# Tuning a nanobody against DNA primase

The target was DNA primase from the Chryseobacterium group: MEITAIKERLSLSEVLQHYSLQPKNKMLKCFMHEDKTASLQVNLEKNFYKCHACGKTGDVIQFIEDYEKLTKHEAIKKAEGMTNPESALKNTSLGDTGDFG

The starting nanobody, numbered sequentially along its chain, was: QVQLAETGGGLVQPGGARTLSCAASESLSNFWLMGWYRQAPGKPRELVAEIADDDNTFYGDSLKGRFTISRDNAANTVNLQMNNLAPEDTALYYCNAQSIEYSRLVSYWGQGTQVTVSS

Predicted starting complex, target first:
């Protein structure tokens, strides 16, 4: 899958959900440094982030790369896996017995 | 082509107040973040204040409580109210706007407006 297609199908909201991160007022504690206050701002409409403390910014692929400390290639592969139907199913509550298998 | 026009600079007495205004050539809704930076002679440029499209605000560490940023969507401006000005606030003040374009954070800068606080 092309990188552009991955970015069009994968939202930052889905990535945050995958990592069990819930922004409050569109802010998170930054994971790239010790952060006692929420300094990482997310734009869920444009699928982008900026840390106001350390200055790091990026798209969904950059988020995965930074969060898991992967190479760019590994992050692209991870993001691709999140865009398939199994990833979409994993992020929804389908039935009461919702088993991701 | 994005253009930012700063107004409101000039000479001010210590303890005085001043409002800087930044008019954008495009709708403010096109930008994620807008704000003000300043650069005093011999010093690096530093953040003064930033306001996001959801009205979250961010201020430079040395500016607590004296400066207030606001957005006026009707006038298509971002304004900086500066109170209790001191000589150390003398600087060139730049308007900045940031948009997310094709998965990149793009900055646009004004030419700056000088604020000089006389001794």
């Amino acid at each position: 899958m092309e990188i552009t297609a991955i970015k069009e199908r994968l939202s930052l909201s889905e990535v945050l959900q995958h990592y069990s991160l819930q922004p409050k007022n569109k802010m998170l504690k930054c994971f790239m440094h010790e952060d006692k206050t929420a300094s990482l701002q997310v734009n869920l409409e444009k699928n982008f982030y900026k840390c106001h403390a350390c200055g790091k910014t990026g798209d969904v692929i950059q988020f995965i790369e930074d969060y898991e400390k992967l190479t760019k290639h590994e992050a692209i592969k991870k993001a691709e896996g999140m865009t398939n139907p199994e990833s979409a199913l994993k992020n929804t509550s389908l039935g009461d017995t919702g088993d991701f298998g | 082509q994005v253009q930012l026009a700063e107004t409101g600079g000039g000479l001010v007495q210590p303890g005085g107040a001043r409002t800087l205004s930044c008019a954008a050539s495009e709708s403010l809704s096109n930008f994620w973040l807008m704000g003000w930076y300043r650069q005093a002679p011999g010093k690096p440029r530093e953040l003064v204040a930033e306001i996001a499209d959801d009205d979250n605000t961010f201020y430079g560490d040395s500016l607590k409580g004296r400066f207030t940023i606001s957005r006026d969507n009707a006038a298509n401006t971002v304004n900086l109210q500066m109170n209790n000005l001191a000589p150390e606030d003398t600087a060139l003040y730049y308007c900045n706007a940031q948009s997310i374009e094709y998965s990149r954070l793009v900055s646009y800068w004004g030419q700056g407006t000088q604020v000089t606080v006389s001794s």

All structures and binding effects described here came from computation rather than measurement.

## Trial 1

When introduced into the binder, alanine 52 to leucine and aspartate 53 to lysine impaired predicted binding. In CDR2, Leu52 settled against target Gln41, which alanine had only grazed, while Lys53 lost a faint contact with target Asn43. Binder Asn56 also lost its hydrogen bonds to target Asn25, and binder Phe58 left Gln41, suggesting a disturbed loop.

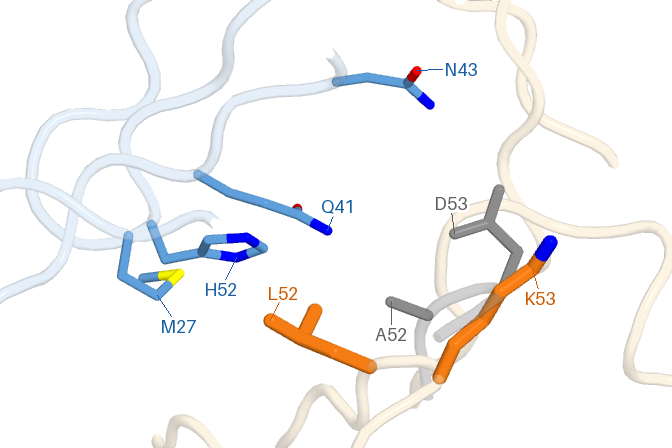
Alanine 52 to leucine and aspartate 53 to lysine near target Gln41 and Asn43, with old side chains gray, new ones orange and target residues blue. Here and below, any dashes link polar atoms that lie close in one sampled model; only those that persist from model to model count as bonds in the text.

## Trial 2

Glutamate 50 to aspartate with asparagine 56 to leucine seemed to enhance predicted affinity. The shorter Asp50 kept the salt bridge to target Lys50. Leu56 traded hydrogen bonds with target Asn25 for packing against target Met27, a nonpolar pairing that may explain the gain, although neither change was tested alone. This variant became the parent sequence.

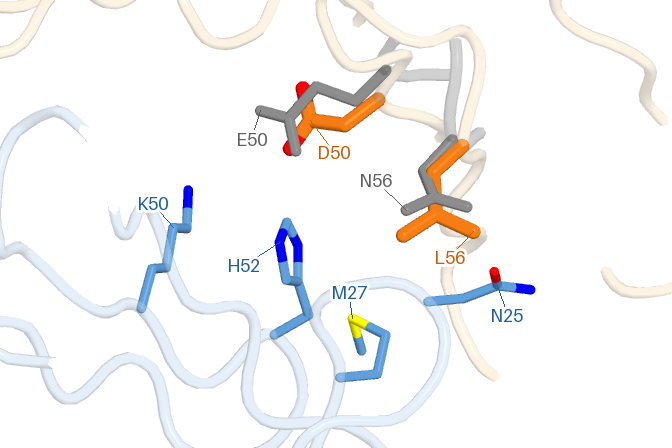
Glutamate 50 to aspartate and asparagine 56 to leucine, with target Asn25, Met27 and Lys50.

## Trial 3

Once isoleucine 100 to methionine and leucine 105 to isoleucine were in place, the binder was predicted to bind far more loosely. In the parent's CDR3, Ile100 lay against target Asn43, Lys46 and Phe48, and Leu105 shared that ring. The variant could not be placed reliably. Both replacements were hydrophobic, so shape probably mattered here too.

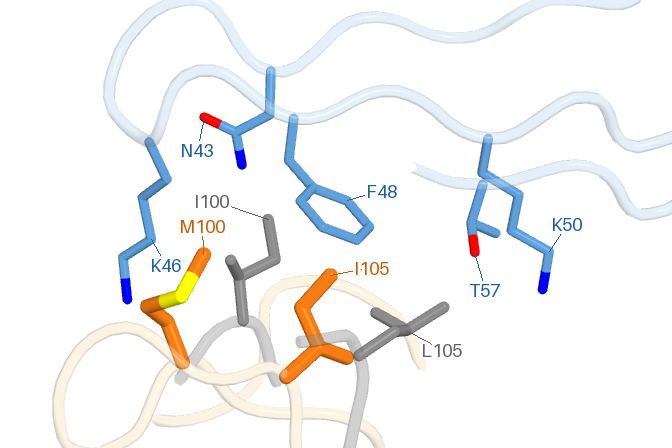
Isoleucine 100 to methionine and leucine 105 to isoleucine, overlaid on the parent's pose near target Lys46 and Phe48.

## Trial 4

Benchmarked against the parent sequence, tryptophan 32 to histidine with leucine 33 to glutamine ranked far lower for predicted binding. In CDR1, Trp32 had covered target Gln41, Asn43, Phe48, Tyr49 and Lys50, while Leu33 met target Lys50 and His52. No dependable binding geometry emerged, perhaps because a smaller ring and a polar amide could not replace that broad packing.

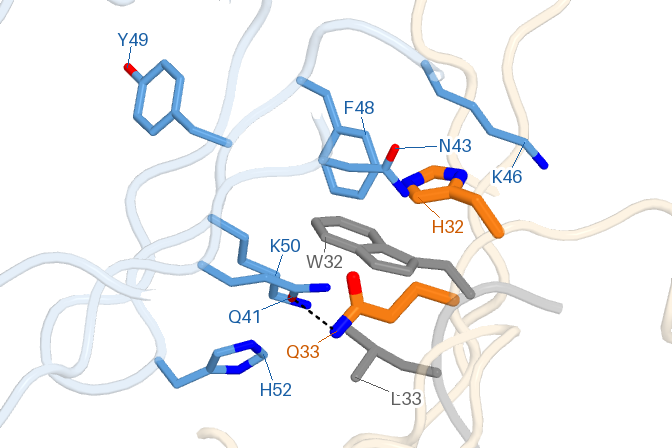
Tryptophan 32 to histidine and leucine 33 to glutamine, with target Phe48, Lys50 and His52.

## Trial 5

Leucine 56 to tyrosine with isoleucine 100 to glutamate was set against the parent sequence, and its computed binding was far inferior. The variant's placement was uncertain. Tyrosine may have been too bulky beside target Met27, and glutamate may have been poorly accommodated against target Phe48, despite the nearby positive charge of target Lys46.

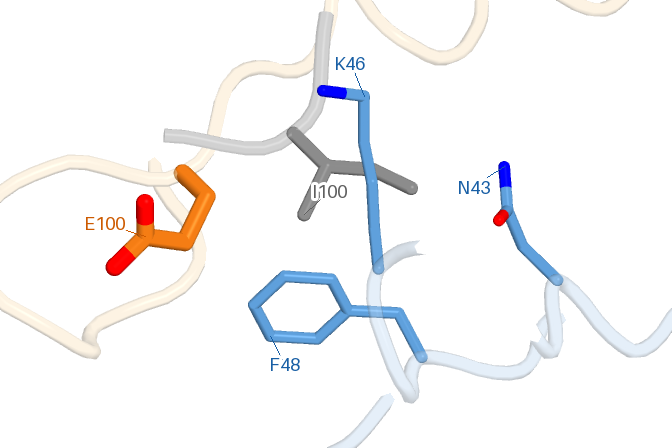
Isoleucine 100 to glutamate, with target Asn43, Lys46 and Phe48.

## Trial 6

Introducing leucine 33 to serine and alanine 52 to phenylalanine severely impaired modelled binding. Without a trustworthy complex, the causes could only be inferred: serine would remove most of the packing against target Lys50 and His52, while phenylalanine might crowd target Gln41.

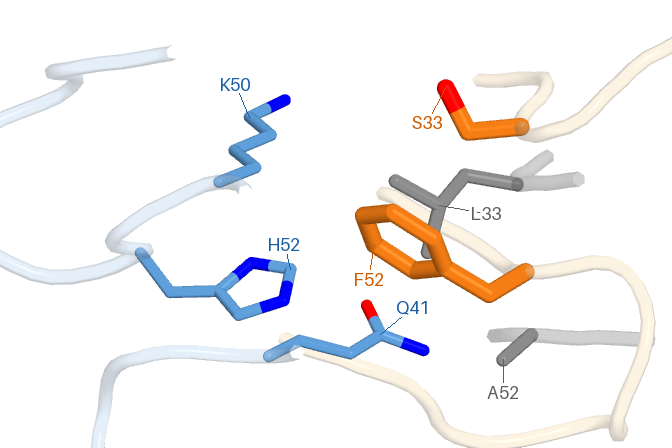
Leucine 33 to serine and alanine 52 to phenylalanine, with target Gln41, Lys50 and His52.

## Trial 7

Serine 103 to aspartate with leucine 105 to glycine seemed to diminish predicted affinity sharply. Ser103 had only brushed target Lys7, Phe48 and Asp59. The variant found no convincing position. Glycine removed the side chain that had rested on Phe48, and the new aspartate may have repelled Asp59.

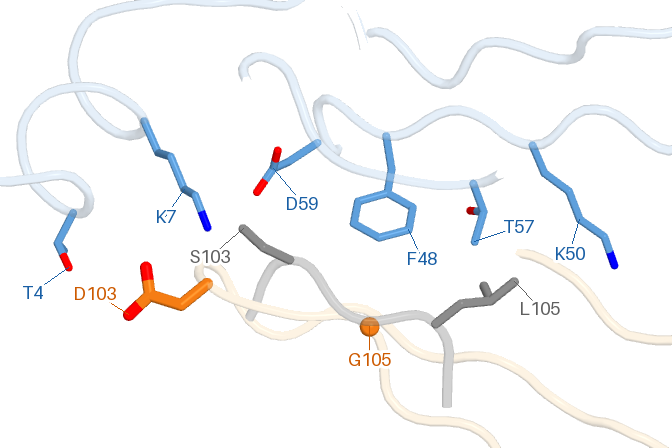
Serine 103 to aspartate and leucine 105 to glycine, with target Lys7, Phe48 and Asp59.

## Trial 8

With leucine 33 to phenylalanine and serine 103 to glycine in place, the binder was expected to bind much more loosely. Phe33 retained target Lys50 and His52 and reached target Gln41, which binder Phe58 no longer contacted. Gly103 merely skimmed target Phe48. These modest shifts did not readily explain so large a loss.

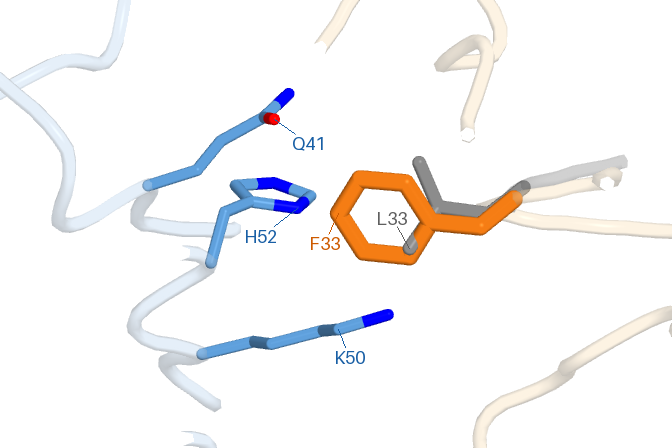
Leucine 33 to phenylalanine, with target Gln41, Lys50 and His52.

## Trial 9

Compared with the parent sequence, tryptophan 32 to glutamate with aspartate 50 to tyrosine ranked far lower for computed binding. The changes removed both the large ring lying across the target's strands and the acid paired with target Lys50. Either loss could explain why no reliable complex was obtained.

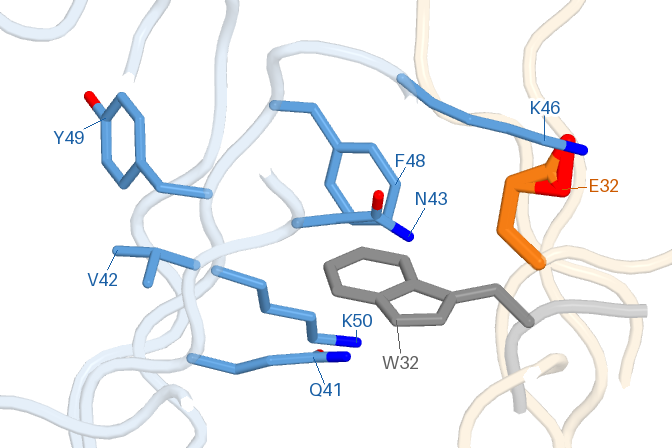
Tryptophan 32 to glutamate, with target Gln41, Phe48, Tyr49 and Lys50.

## Trial 10

When phenylalanine 58 to leucine with serine 103 to tyrosine was set against the parent sequence, its predicted binding proved far inferior. Phe58 had spanned target Met27, Gln41 and His52, whereas leucine reached only His52, which binder Leu33 stopped touching. Tyr103 leaned on target Lys7, and binder Trp32 and Leu105 gained target Val42 and Thr57, respectively. The added contacts apparently did not compensate.

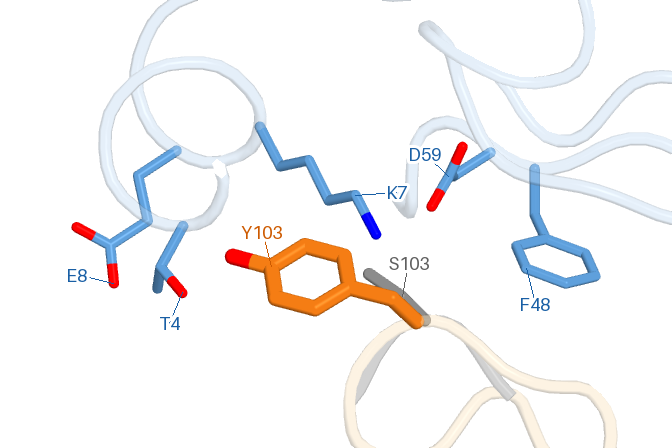
Serine 103 to tyrosine, with target Lys7, Phe48 and Asp59.

## Trial 11

When introduced together, isoleucine 100 to valine and serine 103 to glycine greatly impaired predicted binding. The shorter valine kept target Lys46 and Phe48 but lost target Asn43, while Gly103 only grazed Phe48 and may have loosened CDR3. New packing of binder Asp50 on target His52, and of binder Asp54 on target Lys26, did not rescue the variant.

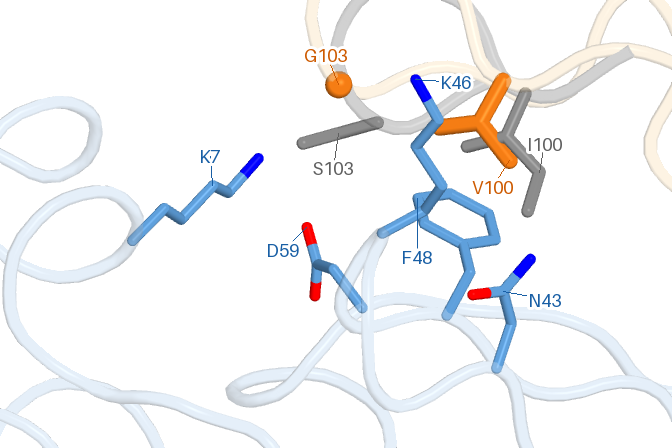
Isoleucine 100 to valine and serine 103 to glycine, with target Asn43, Lys46 and Phe48.

## Trial 12

Tryptophan 32 to serine with serine 103 to leucine appeared to reduce computed affinity drastically. The binder's position was left unresolved. Serine probably could not cover tryptophan's patch around target Phe48 and Tyr49, although a bulkier residue at binder position 103 could also have contributed.

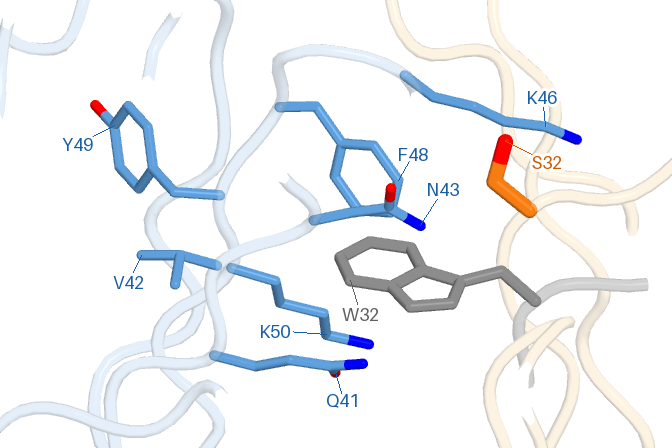
Tryptophan 32 to serine, with target Gln41, Phe48, Tyr49 and Lys50.

## Trial 13

Once leucine 33 to phenylalanine and leucine 56 to threonine were made, the binder was modelled as binding far more loosely. Phe33 again added target Gln41, and binder Leu105 gained target Thr57, but the smaller, more polar Thr56 lost target Met27 and found no stable partner. That loss was a plausible cause, though phenylalanine 33 had also featured in an earlier steep decline.

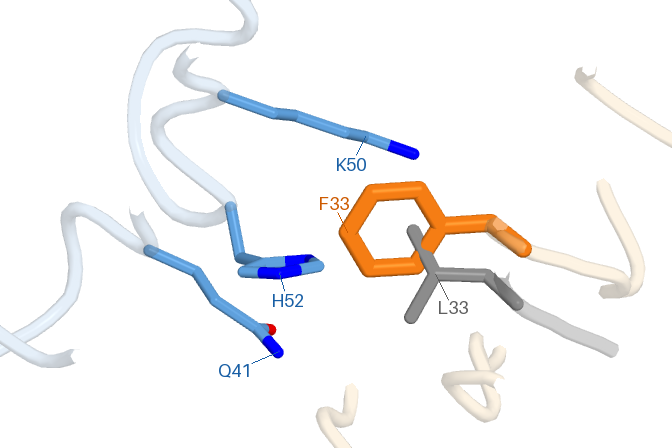
Leucine 33 to phenylalanine, with target Gln41, Lys50 and His52.

## Trial 14

Benchmarked against the parent sequence, aspartate 54 to asparagine with glutamine 98 to glutamate ranked lower for predicted binding. Asn54 exchanged a salt bridge with target Lys26 for a hydrogen bond to the backbone of target Asn25, and binder Asp53 took over the bridge. Glu98 turned a hydrogen bond with target Lys50 into a salt bridge. Target Gln41 gained a hydrogen bond to the backbone of binder Trp32 but lost binder Phe58. Since Lys50 already paired with binder Asp50, another acid there may not have repaid the cost of shedding water.

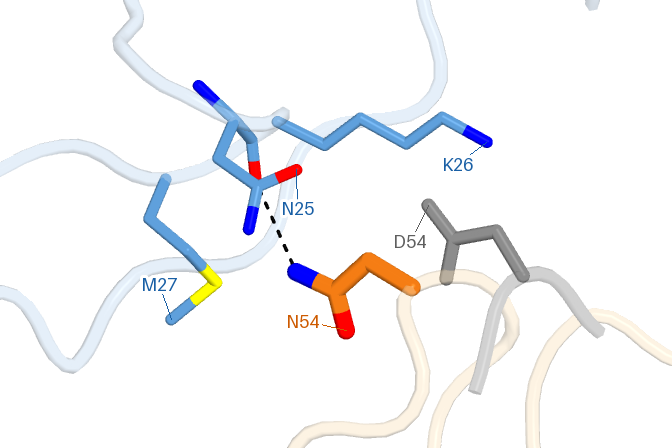
Aspartate 54 to asparagine, with target Asn25, Lys26 and Met27.

## Trial 15

Phenylalanine 58 to arginine with leucine 105 to serine was weighed against the parent sequence, and its modelled binding was far inferior. No credible arrangement was found. Arginine put a charge where a ring had met target Met27, Gln41 and His52, and serine probably gave up the nonpolar contact with target Phe48.

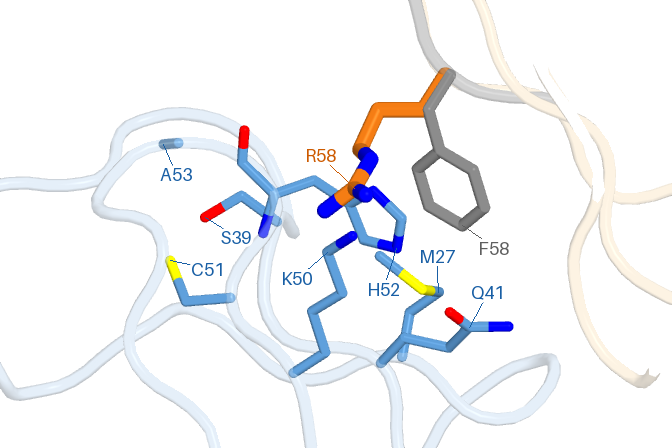
Phenylalanine 58 to arginine, overlaid on the parent's pose near target Met27, Gln41 and His52.

## Trial 16

When introduced into the binder, aspartate 50 to glutamate and aspartate 54 to glutamate improved predicted binding. The restored Glu50 kept the salt bridge to target Lys50 and added a hydrogen bond to target His52. Glu54 lost the bridge to target Lys26 and made no lasting contact. The longer reach at position 50 was a plausible reason for the gain, but the changes were not separated. Both were kept.

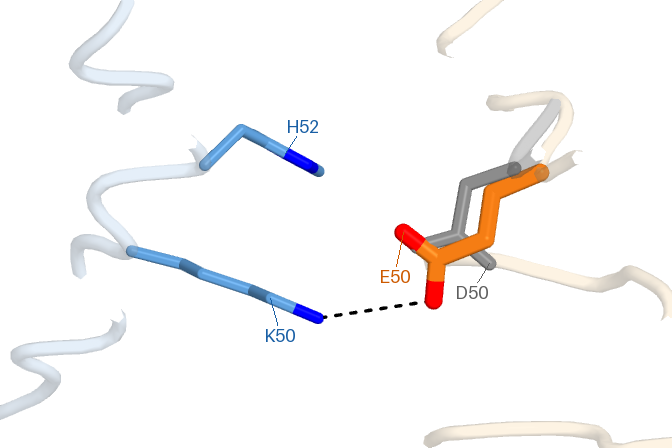
Aspartate 50 to glutamate, with target Lys50 and His52.

## What the predictions favored

The best design overall came from trial 16: QVQLAETGGGLVQPGGARTLSCAASESLSNFWLMGWYRQAPGKPRELVAEIADEDLTFYGDSLKGRFTISRDNAANTVNLQMNNLAPEDTALYYCNAQSIEYSRLVSYWGQGTQVTVSS

It differed from the start by aspartate 54 to glutamate and asparagine 56 to leucine. It ranked above the start for predicted binding, and its interface was modelled with moderate confidence.

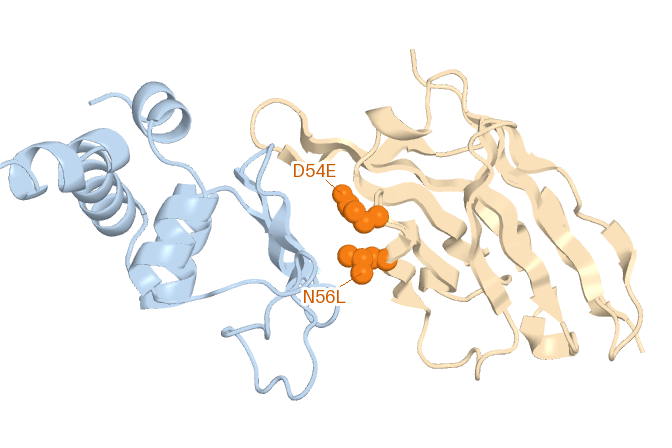
The final complex, with the target pale blue, the binder pale orange and the changed side chains, Glu54 and Leu56, as orange spheres.

Because changes came in pairs, the preferences at single positions remained inferences. The predictions favored a large aromatic at binder position 32, lying across the target's strands, with Ile100 and Leu105 supplying well-shaped aliphatic packing around target Phe48. Target Lys50 was best served by binder Leu33, a neutral Gln98 and an acid at position 50, where glutamate could also reach target His52. Target Met27 suited the nonpolar surfaces of binder Leu56 and Phe58.

The predictions disfavored variants that made these packing residues smaller, polar or charged, and even conservative hydrophobic swaps fared badly. They also argued for avoiding extra bulk at binder positions 33 and 52, and for leaving Ser103 alone despite its light contact with the target.